# Shaping a minibinder against an enoyl-CoA hydratase/isomerase

The target was an enoyl-CoA hydratase/isomerase family protein from an Acidobacteriota bacterium.

Target sequence: MIFLRVADIRDLDDLVRRRELVVAMGEGDVNGVAAAALMFADFAVLKENATLHIDAAEAWAGAVWRLGRKALHVQNAMSAREARDAGLCDDVTDHEAEMWLEEWMRHRSVVALDSAAALIRSRGGDRLERAEFARLFALGEPQKGLDAFLGKRKPTYS

Starting binder sequence: MKAIVDTPYVKMELILSDDGKTLTLRLKDKESGEVEVLEIDTTKYSVEEMLQKLWNFAEKFADKYMKGSHHFRTKFHLLLTNYDYIN

All structures and binding outcomes here came from a computer model's view of the interface, and none was measured.

## 1. Leu78→Met

Leu78, in the binder's second helix, lay against the target's Ala112, Leu113 and Ala116. With methionine in its place, the variant came out behind the starting design in the prediction and was dropped. Met78 kept the first two contacts but lost Ala116, suggesting that branched leucine fitted this nonpolar patch better than a flexible, unbranched chain.

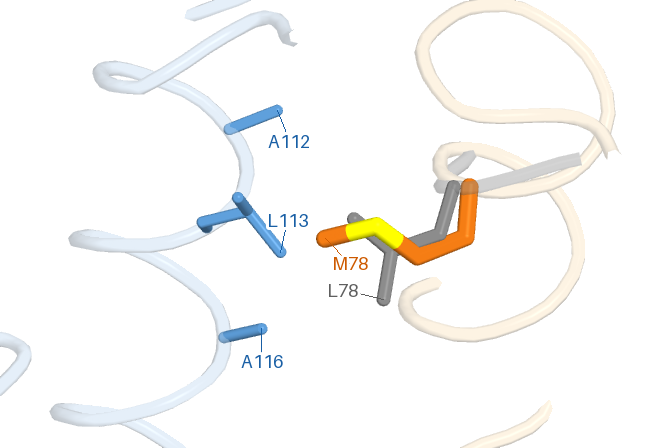
Leu78→Met beside target Ala112, Leu113 and Ala116, with the old side chain in gray, the new one in orange and target residues in blue. The close-ups each come from a single predicted structure, whose polar contacts are dashed; the text goes by what most predictions agree on, which may be fewer bonds.

## 2. Leu14→Met

The same substitution was made in the binder's second strand, where Leu14 touched target Phe149. It was predicted to be harmless but no help, so leucine stayed. Met14 also reached Phe149, whose ring apparently accepted either hydrophobic neighbor.

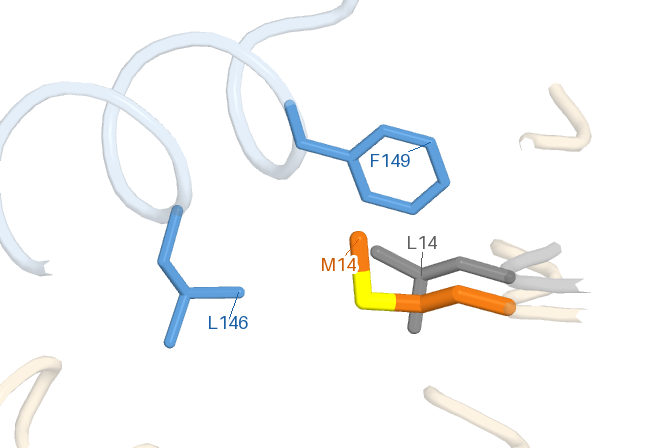
Leu14→Met with target Leu146 and Phe149.

## 3. Ala3→Leu

Ala3, in the binder's first strand, only grazed target Phe149. Enlarging it to leucine was predicted to destabilize the complex, and the starting design stood. Leu3 did settle against Phe149, but binder Tyr83 lost its packing on that ring, so the new contact may have come at the expense of a more useful one.

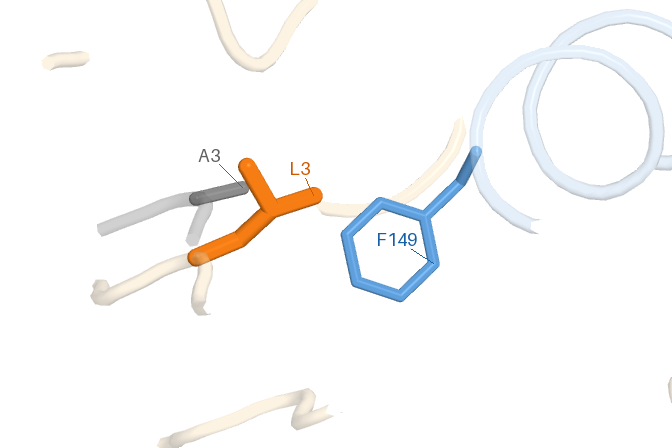
Ala3→Leu next to target Phe149.

## 4. Tyr83→Gly

Tyr83, in the loop after the binder's second helix, rested on target Gly145, Phe149 and Pro155 and hydrogen-bonded to the backbone of Phe149 and Arg153. Replacing it with glycine was predicted to be harmful, so tyrosine remained. Gly83 made no lasting contact with the target. The likely cost was losing both a ring for packing and a hydroxyl for hydrogen bonding, perhaps along with some loop rigidity.

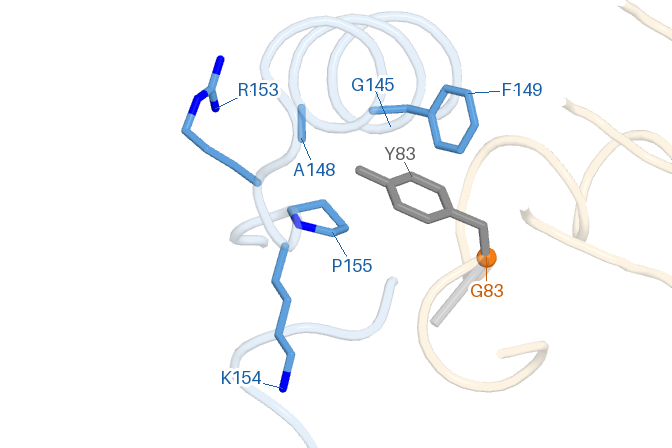
Tyr83→Gly among target residues including Gly145, Phe149, Arg153 and Pro155.

## 5. Thr74→His

In the binder's second helix, Thr74 touched target Ala116 and hydrogen-bonded to target Glu129 through both backbone and side chain. The histidine variant came out far behind in the prediction and was discarded. It could not be placed reliably on the target, leaving its contacts unknown. Plausibly, a bulky ring could not stand in for a small hydroxyl-bearing side chain.

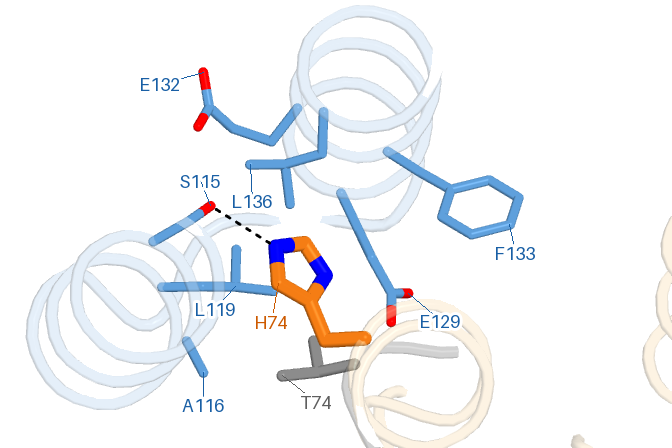
Thr74→His with nearby target residues including Ala116, Leu119, Glu129 and Phe133.

## 6. Leu54→Glu, Phe72→Gln and Asp84→Ala

Three binder residues changed together. Leu54 in the first helix had touched target Leu146, Phe72 in the second had brushed target Glu129, and Asp84 in the tail loop had leaned on target Lys154.

The combination was predicted to destabilize the complex severely and was not kept. No dependable binding arrangement emerged. Putting a charge against nonpolar Leu146 was one possible cause, but the blame could not be assigned to any single substitution.

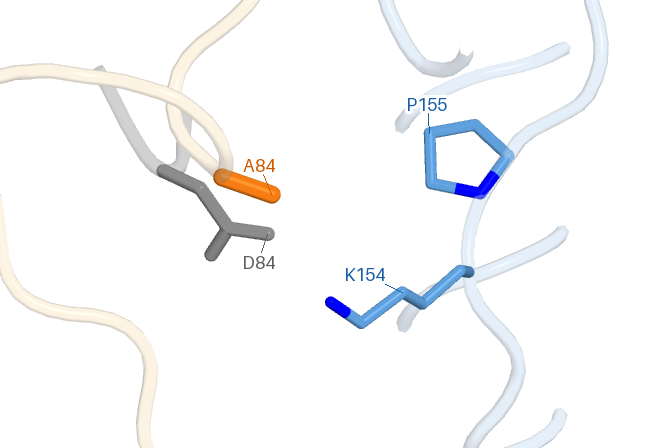
Asp84→Ala near target Lys154 and Pro155.

## 7. His77→Ile

His77, in the binder's second helix, contacted target Phe133, Leu136 and Pro142. Isoleucine here was predicted to be helpful, making this variant the best design so far. Ile77 kept Phe133 and Leu136 and exchanged Pro142 for target Phe137, while binder Thr74 gained target Leu119. A fully nonpolar side chain probably suited this greasy cluster better than histidine, whose ring nitrogens need polar partners when buried.

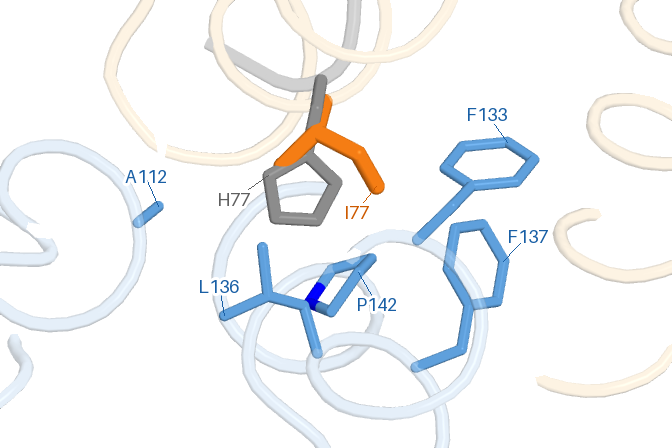
His77→Ile among target Ala112, Phe133, Leu136, Phe137 and Pro142.

## 8. Thr81→Trp

One helical turn beyond the binder's new Ile77, Thr81 touched target Ala112, Glu141 and Pro142, and its backbone hydrogen-bonded to target Tyr157. With tryptophan there, the variant fell far behind the best design so far in the prediction and was set aside.

Trp81 kept those contacts and added target Ser109, Phe133 and Leu136. However, binder Leu78 lost target Ala112, and binder Tyr83 lost its packing on target Gly145 and its hydrogen bond to target Phe149. The large ring seemed to gain its contacts by disturbing its neighbors.

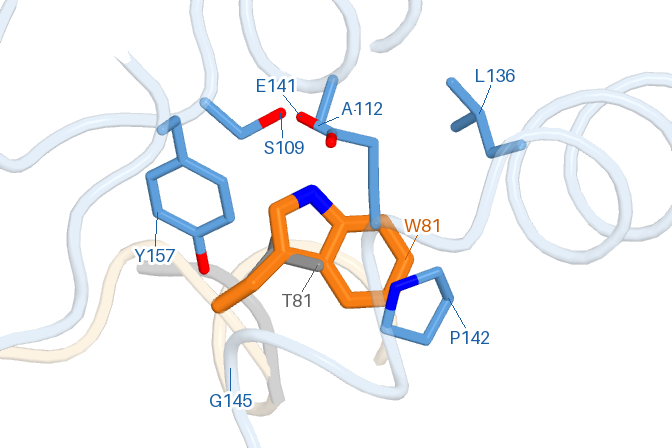
Thr81→Trp with target residues including Ser109, Ala112, Glu141, Pro142 and Tyr157.

## 9. Ser69→Leu

Ser69, in the loop before the binder's second helix, had no persistent partner on the target. Switching to leucine left the prediction essentially level, and serine was retained. Leu69 found no partner either, which probably explained the lack of effect.

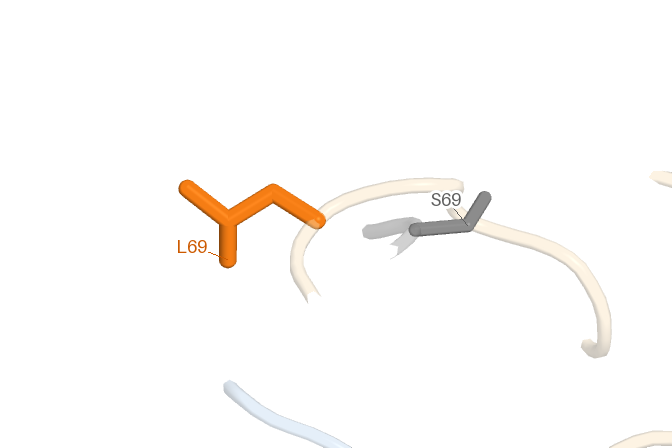
Ser69→Leu, with the old binder overlaid on the new pose and no target residue near enough to draw.

## 10. His71→Phe, Arg73→Phe and Asp84→Phe

In the binder's loops, His71 touched target Ile120 and Asp84 formed a salt bridge with target Lys154. Arg73, in its second helix, lay against target Glu129, Arg130 and Phe133, bringing two positive charges close together. Changing all three to phenylalanine was predicted to stabilize the complex, and they joined Ile77 in the best design so far.

Phe71 still met Ile120, and Phe84 rested on Lys154 without the salt bridge. Phe73 lay along target Asp126, Glu129 and Arg130, preserving a hydrogen bond from its backbone to Glu129. Binder Trp55 and Leu80 also picked up target Arg130 and Phe133, respectively. Relief of charge repulsion and better nonpolar packing could both have contributed, but none of the substitutions was tested alone.

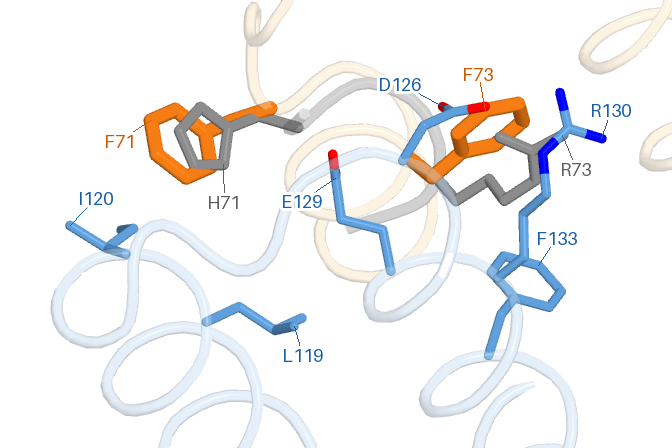
Arg73→Phe and His71→Phe with target residues including Ile120, Asp126, Glu129 and Arg130.

## 11. Leu14→Met

In the updated binder, strand residue Leu14 still sat against target Phe149, and methionine was tried again. The variant came out about even in the prediction and was not adopted. Met14 held the same contact, consistent with two similarly sized nonpolar residues being interchangeable here.

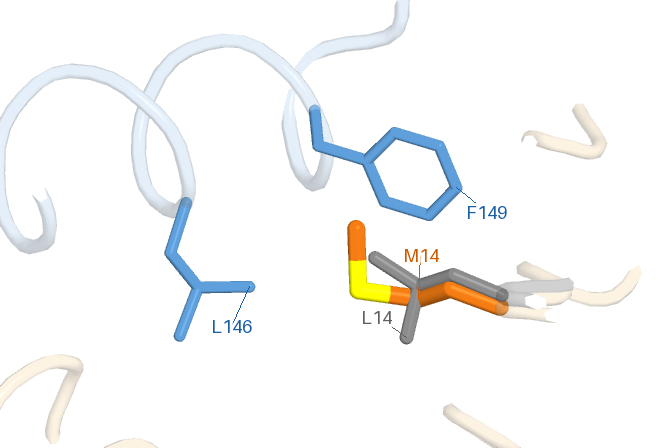
Leu14→Met beside target Leu146 and Phe149.

## 12. Phe72→Gln

Phe72, at the start of the binder's second helix, made only glancing contact with target Glu129. On its own, the glutamine substitution was predicted to be harmful, so phenylalanine stayed. Gln72 skimmed Glu129 just as lightly, but binder Leu54, Phe71 and Leu78 lost target Leu146, Ile120 and Ala116, respectively, while some contacts formed elsewhere. The local contact did not explain the result; the ring may have helped hold the binder's shape.

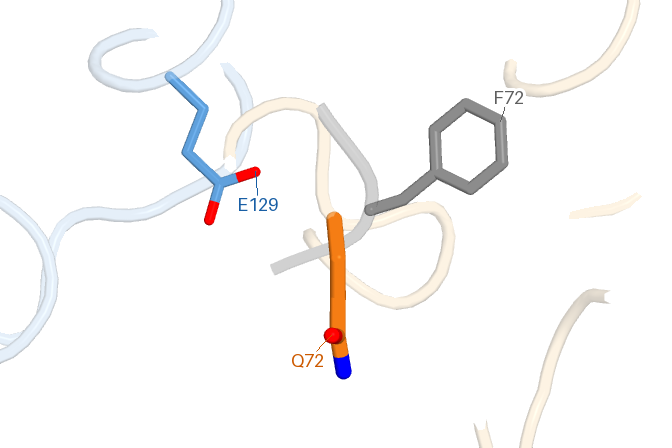
Phe72→Gln near target Glu129.

## 13. Leu80→Phe

Farther along that binder helix, Leu80 touched target Phe133. Phenylalanine put the variant behind in the prediction and was not carried forward. Phe80 met target Pro142 instead, and binder Asn82 and Tyr83 lost hydrogen bonds to the target backbone at Ser109 and Gly145, respectively. The larger ring may have nudged the helix end out of position.

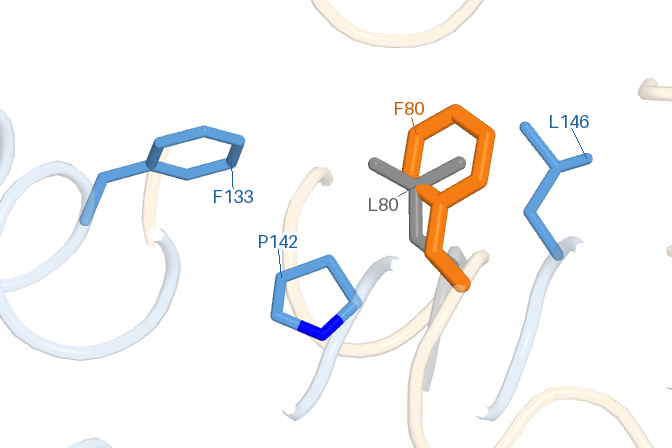
Leu80→Phe with target Phe133, Pro142 and Leu146.

## 14. Val47→Tyr, Phe73→Lys and Asn82→Val

Val47, in the binder's first helix, contacted target Gln143, Leu146 and Asp147. In its second helix, Phe73 lay along target Asp126, Glu129 and Arg130, while Asn82 touched target Ser109 and Leu113 and hydrogen-bonded to the Ser109 backbone.

Together, the substitutions were predicted to be very harmful, and none was kept. The model gave no trustworthy placement for this variant. Crowding by tyrosine, renewed positive charge near Arg130 and the loss of asparagine's hydrogen bond were all possible causes that could not be separated.

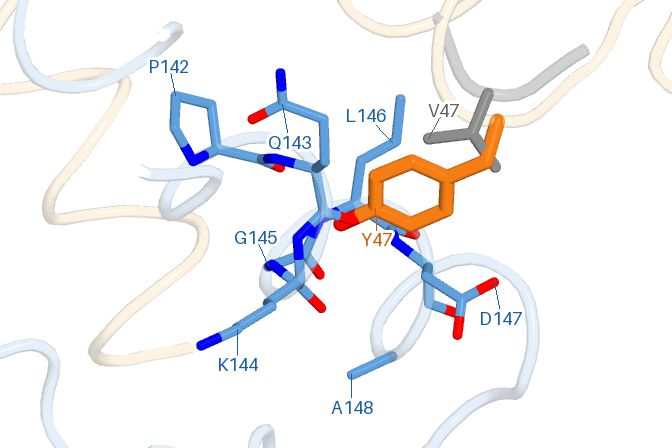
Val47→Tyr, with the variant overlaid on the earlier design's pose, near target residues including Gln143, Leu146 and Asp147.

## 15. Trp55→Lys

Trp55, in the binder's first helix, rested on target Arg130 and Phe133. The lysine variant came out ahead in the prediction and became the best design so far.

Lys55 lay against target Phe133 and Phe137. Binder Val47, Glu59 and Phe71 gained target Leu150, Phe133 and Leu119, respectively, although the losses included Glu59's salt bridge to Arg130. Lysine's slender hydrocarbon stem can pack against aromatic rings, and it may have let the helix settle more comfortably than tryptophan did.

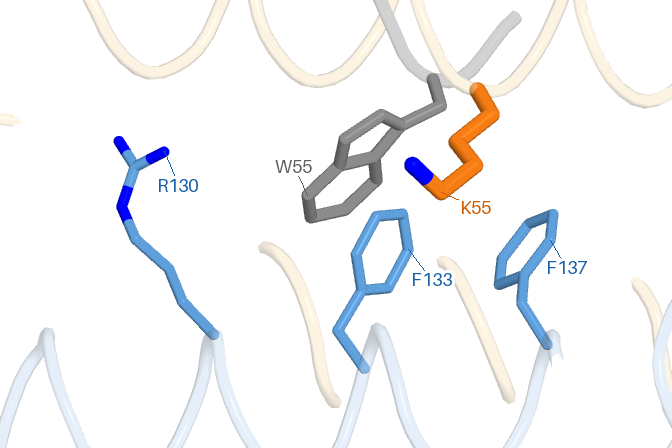
Trp55→Lys with target Arg130, Phe133 and Phe137.

## The resulting design

The best design overall carried Trp55→Lys, His71→Phe, Arg73→Phe, His77→Ile and Asp84→Phe. It came out far ahead of the starting binder in the prediction, with a confidently modelled interface.

Final binder sequence: MKAIVDTPYVKMELILSDDGKTLTLRLKDKESGEVEVLEIDTTKYSVEEMLQKLKNFAEKFADKYMKGSHFFFTKFILLLTNYFYIN

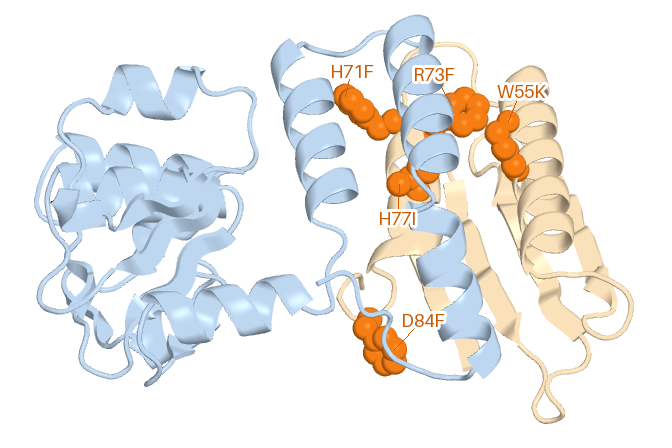
The whole final complex, with the target in pale blue, the binder in pale orange and side chains that differ from the start as orange spheres.

## What this target wants from a binder

The predictions favored nonpolar packing of well-matched size. Target Phe133, Leu136 and Phe137 suited isoleucine at binder position 77, with lysine preferred to tryptophan at 55. Target Leu146, Phe149 and Leu150 were covered by hydrophobic binder residues including Leu14, Leu16, Leu23, Val47, Leu51 and Leu54, while target Ala112 and Leu113 paired with binder Leu78. Phenylalanines at binder positions 71, 73 and 84 were favored as a group.

The preferred designs also kept their polar anchors: a small hydroxyl-bearing residue at binder position 74 for target Glu129, and tyrosine at 83 for the target backbone around Phe149. Binder Asn82 bonded to target Ser109, though its value was never tested alone.

The predictions argued against extra bulk at binder positions 3 and 80, and especially at 74 and 81, and against stripping the rings from Phe72 or Tyr83. Charge facing target Leu146 and positive charge at binder position 73 looked risky, but that evidence came only from combined substitutions. New contacts alone were not enough: several larger residues made them while their neighbors lost established ones, and predicted binding suffered.